Q: The target is a short-chain dehydrogenase/reductase from the Terrabacteria group, and the binder is a nanobody.
Target sequence: MTKTILITGTSSGLGKGTARLFAHEGWNVVATMRRPEEERDLVQLPNVLVTRLDVQDRVSIVSAIEAAIARFERIDAVFKVVRRQ
Starting nanobody: QVQLVESGGGLVQAGGSLRLSCAASGRTFSLDEMGWFRQAPGKEREFVAAISLSDGSTYYADSVKGRFTISRDNAKNTVYLQMNSLKPEDTAVYYCAAGQLGSPSPNRNQYAYWGQGTQVTVSS

Predicted starting complex, target first:
Amino acid sequence: MTKTILITGTSSGLGKGTARLFAHEGWNVVATMRRPEEERDLVQLPNVLVTRLDVQDRVSIVSAIEAAIARFERIDAVFKVVRRQ
Amino acid sequence: QVQLVESGGGLVQAGGSLRLSCAASGRTFSLDEMGWFRQAPGKEREFVAAISLSDGSTYYADSVKGRFTISRDNAKNTVYLQMNSLKPEDTAVYYCAAGQLGSPSPNRNQYAYWGQGTQVTVSS
């Protein structure tokens, strides 16, 4: 049974690297970011769903989770990038 | 949750026209784009057309350009696929899809929500 991870802040840096790693290791990945329409690399990976998530927008958080469940049926892990306010 | 329901499929002679509809319900304000894919027996699901729900921009597969038109209803969460000059090669189950990418995409992996499909059969 394929596990699913949701990762925040995946447009660059640690978040993007983590998304690539988990996808390579056979996980389904929900790669979230504020401006998903700008993402050019992660959208090419077959087991990666790119979707909008803005931590200051509660509705976007719910929508990303719902899309993840719709696409992959489960979320087994969450990797959160914590930023200073 | 988002639910997508297709309608308008059927049997038509080559050269004819059909109009497909897809109605979205539920948490639809989160959707950024909607599109149509199709799957013929023994083949993978292939992209047909997509439209942005924000700015109306469209993207078409080369095989349908000039024959198919995707459009949306501003007042309702509905998209349409007008199919003209139909060919036997267009015979397939047509699926509506919706996503949260922010732009029309030909990549089926980026669509989180899918309808159950409607059959289109084009006889020669």
């Amino acid at each position: 049974m394929t596990k699913t991870i949701l990762i925040t802040g995946t447009s660059s840096g640690l978040g993007k690297g983590t998304a690539r790693l988990f996808a390579h290791e056979g996980w389904n990945v929900v790669a979230t970011m504020r401006r998903p329409e700008e993402e050019r690399d992660l959208v090419q990976l077959p087991n990666v769903l790119v979707t909008r998530l803005d931590v200051q927008d509660r509705v976007s958080i719910v929508s990303a989770i719902e899309a993840a469940i719709a696409r992959f049926e489960r979320i087994d892990a969450v990797f959160k990038v914590v930023r200073r306010q | 949750q988002v639910q997508l329901v297709e309608s308008g499929g059927g049997l038509v002679q080559a050269g004819g026209s059909l109009r497909l509809s897809c109605a979205a319900s539920g948490r639809t304000f989160s959707l950024d784009e909607m599109g149509w894919f199709r799957q013929a027996p023994g083949k993978e699901r292939e992209f047909v057309a997509a439209i942005s729900l924000s700015d109306g921009s469209t993207y078409y597969a080369d095989s349908v350009k000039g024959r198919f038109t995707i459009s949306r209803d501003n007042a309702k969460n509905t998209v349409y696929l007008q199919m003209n000059s139909l060919k036997p090669e267009d015979t397939a189950v047509y699926y509506c899809a919706a996503g949260q990418l922010g732009s029309p995409s030909p990549n089926r992996n980026q669509y989180a929500y899918w309808g159950q499909g409607t059959q289109v059969t084009v006889s020669s």
All structures and outcomes discussed here are computed by a structure prediction model; no assay has measured any of them. The starting nanobody is the current lead. What happens with p.Ser30Met + p.Tyr113Phe, one swap in CDR1 and one in CDR3?

A: This design is predicted to destabilize the complex, so the current lead stays. Ser30 only grazes the target's Ser63, whereas Met30 rests against Ser63 and Glu66. Tyr113 hydrogen-bonds through its side chain to the backbone of Ala67 and lies against Ala67 and Ala70. Phe113 has no hydroxyl, so that bond goes, but its ring still covers both alanines and also reaches Glu66. The contacts don't settle why the pair does worse.

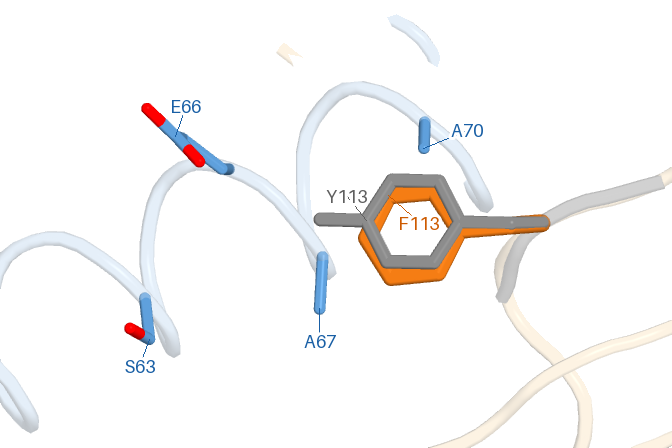
p.Tyr113Phe near the target's Glu66, Ala67 and Ala70, with the old side chain in gray, the new one in orange and target residues in blue. These views use one predicted model apiece and draw its polar contacts as dashes; the text follows the consensus of the predictions, so the two can differ.

Q: Keep p.Ser30Met, but pair it with p.Gln100Thr in CDR3. How does that design do?

A: It is predicted to destabilize the complex strongly, and the lead is unchanged. Met30 again sits against the target's Ser63. Gln100 starts with a side-chain hydrogen bond to Thr51 and a contact with Ser63; the shorter Thr100 keeps the bond and loses the contact. That is a modest loss for so large a drop, and the contacts don't account for the rest.

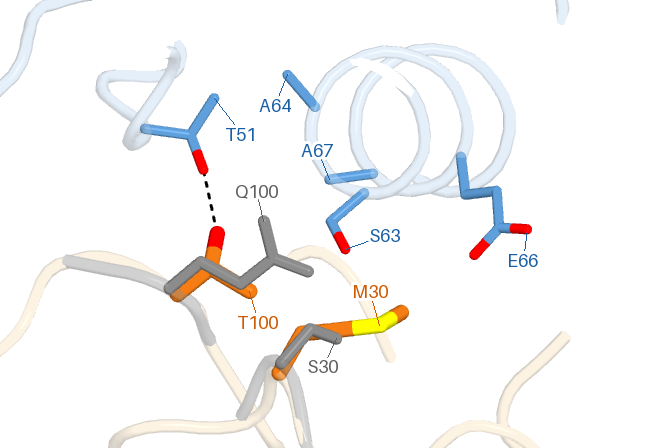
p.Ser30Met and p.Gln100Thr, drawn with the target's Thr51, Ser63 and Glu66.

Q: What about p.Phe29Arg + p.Asn109Gln, in CDR1 and CDR3?

A: Predicted stability is about the same as the current lead's, so nothing is carried forward. Phe29 leans on the target's Val59, and Arg29 finds no lasting partner. Asn109 touches Pro46, while its backbone bonds to Arg71. Gln109 keeps both and adds side-chain hydrogen bonds to the backbone of Val43 and Leu45. Perhaps the longer amide offsets the lost Phe29 contact, but the two swaps were not separated.

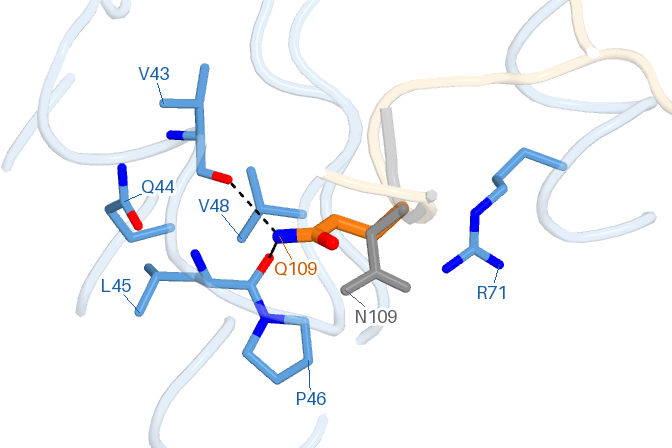
p.Asn109Gln beside the target's Val43, Leu45, Pro46 and Arg71.

Q: Next, two CDR3 swaps between hydrophobic residues: p.Leu101Met + p.Ala112Ile.

A: The model expects this pair to destabilize the complex, and the lead stays. Leu101 sits against the target's Pro36 and Val50 and pairs backbone to backbone with Glu37. Met101 keeps the pairing and Pro36, but trades Val50 for Val43. Ile112 adds Leu49 to the Ala67 contact that Ala112 already has. Meanwhile the binder's Tyr113 loses its hold on Ala67, and Gln100 its contact with Ser63. One inference is that the bulkier residue at 112 crowds its neighbors, though Met101 could share the blame.

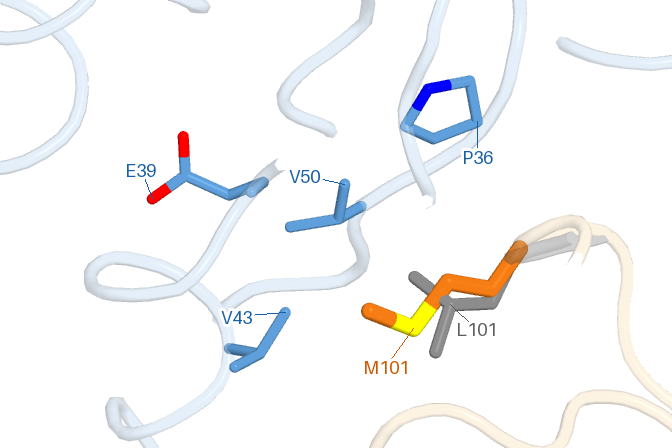
p.Leu101Met facing the target's Pro36, Val43 and Val50.

Q: And p.Ser30Met by itself?

A: Alone, it is still predicted to destabilize the complex, and the lead holds. Met30 gains contacts with the target's Val59 and Ser63, and the binder's Asn109 picks up side-chain hydrogen bonds to Arg71 and to the backbone of Pro46. On paper the interface looks richer, so the listed contacts don't explain the decline.

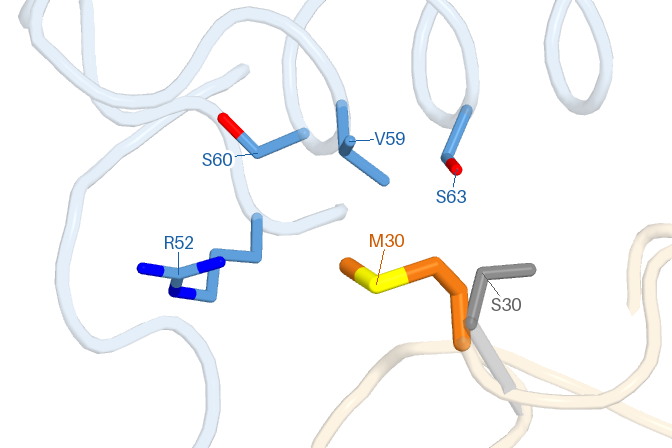
p.Ser30Met near the target's Val59 and Ser63.

Q: Now p.Phe29Ser + p.Tyr113Phe, again spanning CDR1 and CDR3?

A: This pair is predicted to stabilize the complex, and it becomes the current lead, carrying both swaps forward. Ser29 gives up the Phe29 contact with the target's Val59 and makes no steady one of its own. Phe113 loses the tyrosine's hydrogen bond to the backbone of Ala67 but stays against Ala67 and Ala70 and adds Glu66. Nearby, the binder's Ser30 now hydrogen-bonds to Ser63, and Asn109 to Arg71. Those new polar contacts may help, but which swap brings the gain is not isolated.

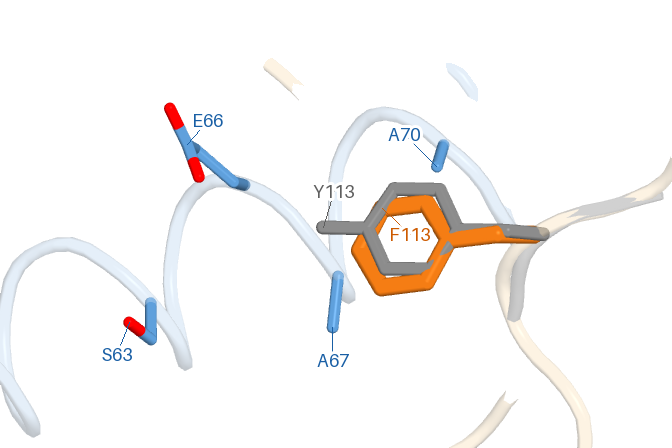
p.Tyr113Phe against the target's Glu66, Ala67 and Ala70.

Q: On that new lead, what does p.Leu101Ser + p.Ala112Leu do in CDR3?

A: It is predicted to destabilize the complex strongly, so the lead stays. The model no longer settles on a trustworthy way of docking, which leaves no new contacts to read. In the lead, Leu101 lies against the target's Pro36 and Val50, and Ala112 against Ala67. A likely factor is that small, polar Ser101 cannot replace leucine's greasy surface there, though Leu112 may also contribute.

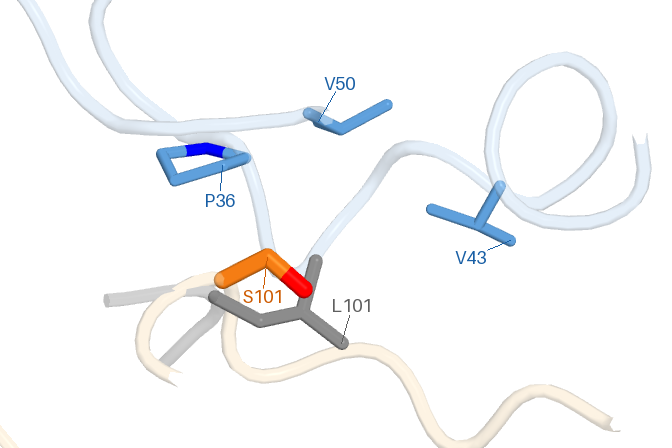
p.Leu101Ser by the target's Pro36, Val43 and Val50.

Q: Try p.Leu101Arg + p.Phe113Gly, both in CDR3.

A: A large predicted destabilization, with the lead retained. Again the docking cannot be modelled with confidence. Leu101 and Phe113 both supply hydrophobic contact, the first to the target's Pro36 and Val50, the second to Ala67 and Ala70. Arginine brings a charge and glycine has no side chain at all, so the inference is that both patches go unfilled; the pair doesn't say which matters more.

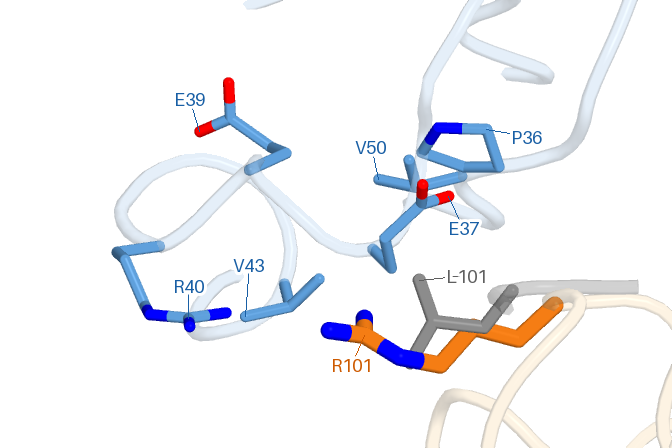
p.Leu101Arg near the target's Pro36, Glu37, Val43 and Val50.

Q: What does p.Gln100Thr do alone in the current lead?

A: Almost nothing: predicted stability is about the same, and the lead is kept. Gln100 has side-chain hydrogen bonds to the target's Thr51 and to the backbone of Ser63, and also touches Ser63. Thr100 retains only the Thr51 bond. Since the outcome hardly moves, that bond may be the more useful part of what Gln100 offers.

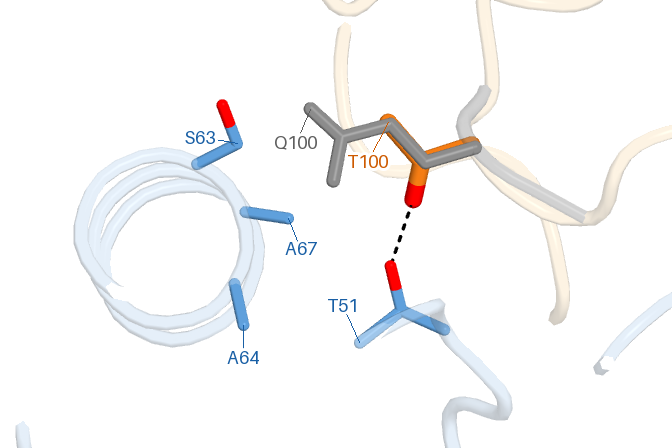
p.Gln100Thr with the target's Thr51 and Ser63.

Q: Now p.Arg27Tyr in CDR1 + p.Gln110Asn in CDR3?

A: The pair is predicted to destabilize the complex strongly, and the lead remains. Arg27 forms a salt bridge with the target's Glu66 and also rests on Val62. Tyr27, which has no positive charge, merely brushes Val59 and Glu66. Gln110 touches Val43 and hydrogen-bonds through its side chain to the backbone of Val48 and Val50; the shorter Asn110 keeps only Val50. Either loss could plausibly hurt, and this design cannot divide the cost between them.

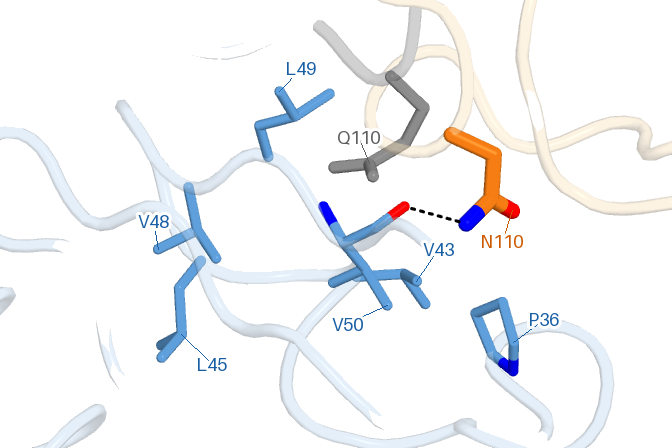
p.Gln110Asn along the target's Val43, Val48 and Val50.

Q: How about p.Ser30Ala + p.Ala112Val?

A: This one too is predicted to destabilize the complex strongly, leaving the lead in place. Ala30 has no hydroxyl, so the Ser30 hydrogen bond to the target's Ser63 disappears. Val112 keeps Ala67 and adds Leu49, yet the binder's Phe113 loses Glu66 and Ala67, and Gln100 loses its contact with Ser63. Extra bulk at 112 may be pushing those neighbors away, but the lost Ser30 bond is mixed into the same result.

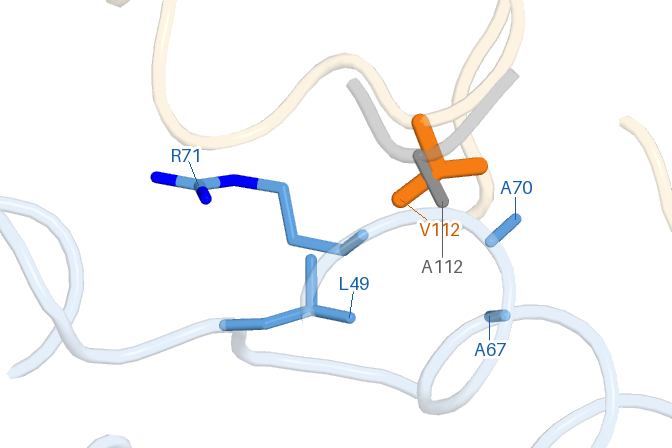
p.Ala112Val beside the target's Leu49 and Ala67.

Q: Position 100 again, this time p.Gln100Asn?

A: It is predicted to destabilize the complex, and the lead doesn't change. Asn100 loses the side-chain hydrogen bonds to the target's Thr51 and to the backbone of Ser63, along with the Ser63 contact. In their place, its backbone pairs with that of Arg52. Asparagine is polar but shorter than glutamine, and the probable cost is the missing Thr51 bond, which threonine kept.

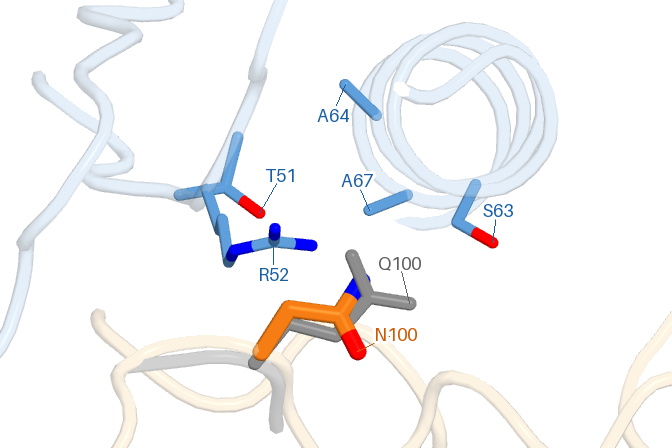
p.Gln100Asn near the target's Thr51, Arg52 and Ser63.

Q: What if p.Ser30Met + p.Gln100Thr goes into the current lead, which already has Ser29 and Phe113?

A: Here the pair is predicted to stabilize the complex, and both swaps join the lead. Met30 exchanges the Ser30 hydrogen bond for contacts with the target's Ser63 and Glu66, while Thr100 holds on to the Thr51 bond. The same pair was strongly unfavorable in the starting nanobody, so its effect depends on the background, which now differs at 29 and 113. Thr100 alone was neutral in this background, so the gain seems to need Met30, by itself or together with Thr100. The contacts don't show why the background matters.

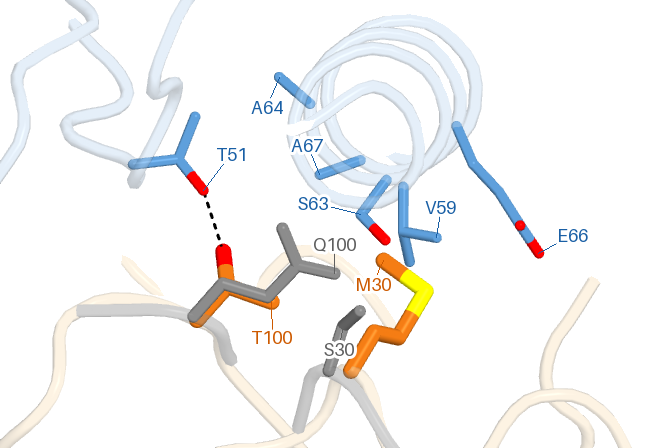
p.Ser30Met and p.Gln100Thr with the target's Thr51, Ser63 and Glu66.

Q: And p.Asn107Pro, in CDR3?

A: It is predicted to stabilize the complex, and Pro107 is added to the current lead. Asn107 had a side-chain hydrogen bond to the backbone of the target's Val43, which proline cannot make; Pro107 just skims that residue. Around it, the binder's Leu101 gains contact with Val43, Ser103 meets Glu37, and Asn109 hydrogen-bonds to the backbone of Val43. Some contacts also go, including Met30 with Glu66 and the Asn109 side-chain bond to Arg71. The inference is that the neighbors more than make up for the lost polar contact.

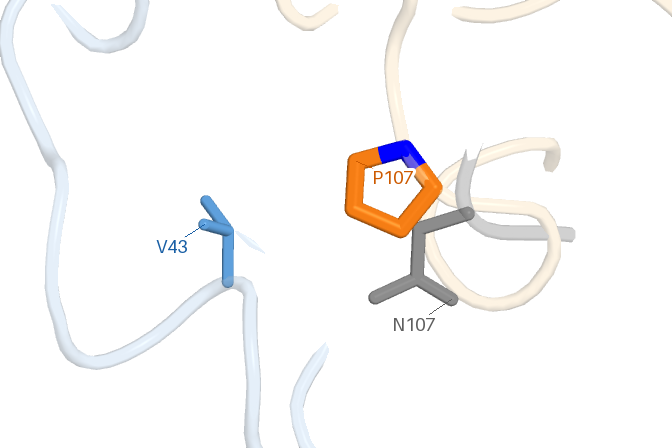
p.Asn107Pro next to the target's Val43.

Q: Two more hydrophobic replacements in CDR3, p.Leu101Ile + p.Phe113Met?

A: Predicted to destabilize the complex strongly; the lead stands. No reliable docked arrangement emerges. Leu101 had been touching the target's Pro36, Val43 and Val50, and Phe113 had been against Glu66, Ala67 and Ala70. Both replacements are still hydrophobic, so greasiness alone seems not to be enough. Side-chain shape, or the lost aromatic ring, may matter, but the pair doesn't separate them.

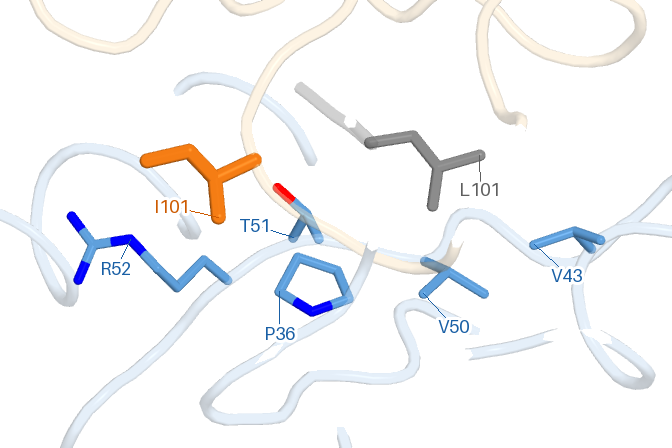
p.Leu101Ile, laid onto the earlier design's pose, near the target's Pro36, Val43 and Val50.

Q: What does p.Asn109His do?

A: Predicted stability stays about the same, so Asn109 is kept. His109 preserves the side-chain hydrogen bonds to the backbone of the target's Val43 and Leu45, the contact with Pro46 and the backbone bond to Arg71. It also touches Gln44 and Leu45. The larger ring adds surface without a predicted benefit, perhaps because the key polar contacts were already in place.

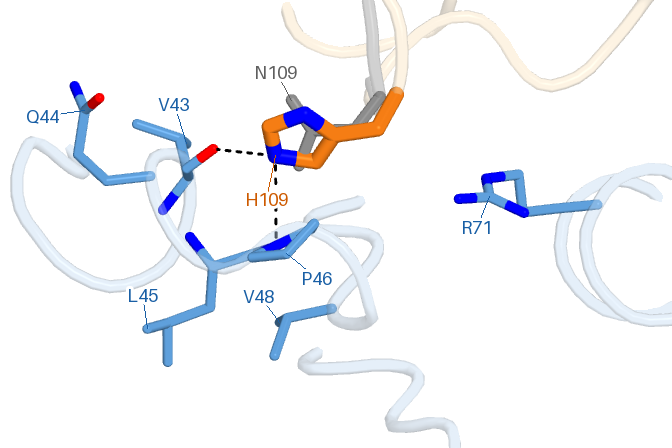
p.Asn109His among the target's Val43, Gln44, Leu45 and Pro46.

Q: And p.Gln110Asn, without any partner swap?

A: It is predicted to destabilize the complex strongly, and the lead is unchanged. Gln110 makes side-chain hydrogen bonds to the backbone of the target's Val43, Val48 and Val50; Asn110 keeps only the one to Val50. The binder's Leu101 also loses its backbone pairing with Glu37 and its contact with Val43. With a single swap, the cost belongs to position 110, and the likely reason is that asparagine is too short to span the same polar groups.

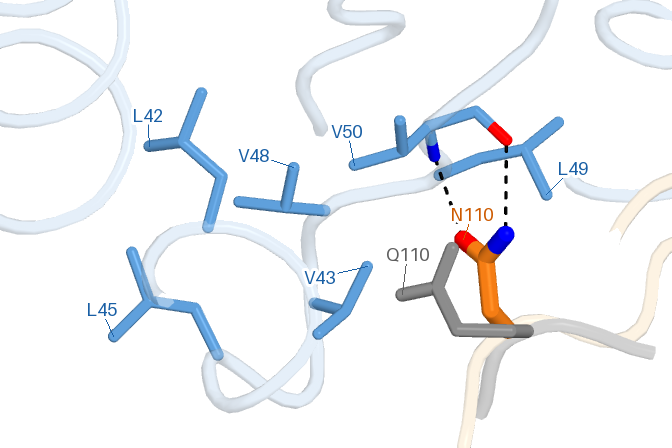
p.Gln110Asn along the target's Val43, Val48 and Val50.

Q: Which design is best overall?

A: The current lead, which carries p.Phe29Ser + p.Ser30Met + p.Gln100Thr + p.Asn107Pro + p.Tyr113Phe. Compared with the starting nanobody, it is predicted to stabilize the complex by a large margin.
Final nanobody: QVQLVESGGGLVQAGGSLRLSCAASGRTSMLDEMGWFRQAPGKEREFVAAISLSDGSTYYADSVKGRFTISRDNAKNTVYLQMNSLKPEDTAVYYCAAGTLGSPSPPRNQYAFWGQGTQVTVSS

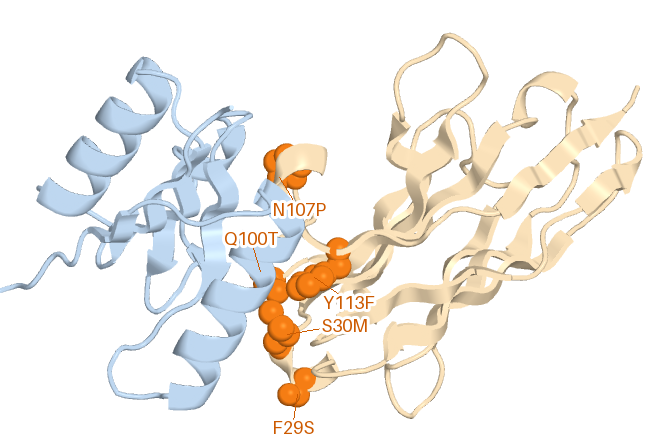
The whole final complex, with the target in pale blue, the binder in pale orange and the side chains that differ from the start as orange spheres.

Q: So what does this target want from a binder?

A: The predictions favor a CDR3 that combines hydrophobic contact with well-placed polar groups. The clearest lesson is at 110: keep glutamine, whose side chain reaches the backbone of the target's Val43, Val48 and Val50, and avoid the shorter asparagine. At 101, leucine suits the patch formed by Pro36, Val43 and Val50. Met, Ser, Arg and Ile all did worse there, though always alongside another swap. At 112, small alanine looks safest beside Ala67, since Ile, Leu and Val each appeared in weaker designs, again never alone.

At 113, an aromatic ring against Ala67 and Ala70 is favored. Phenylalanine is in the best design, but its advantage over tyrosine was never isolated, and Gly and Met were tried only with changes at 101. At 100, a side chain that hydrogen-bonds to Thr51 is the sensible choice: Gln and Thr were equivalent when compared directly, and Asn was worse. Position 109 is tolerant, with Asn and His interchangeable and Gln acceptable in a pair. At 107, proline is favored over asparagine.

In CDR1, a positive charge at 27 is worth keeping opposite Glu66, although its loss was tested only together with the costly change at 110. Position 29 seems not to need its phenylalanine. Position 30 calls for the most caution: methionine is unfavorable in the starting nanobody, yet part of a favorable pair once Ser29 and Phe113 are present. A swap that fails in one background may therefore deserve another look in a later one.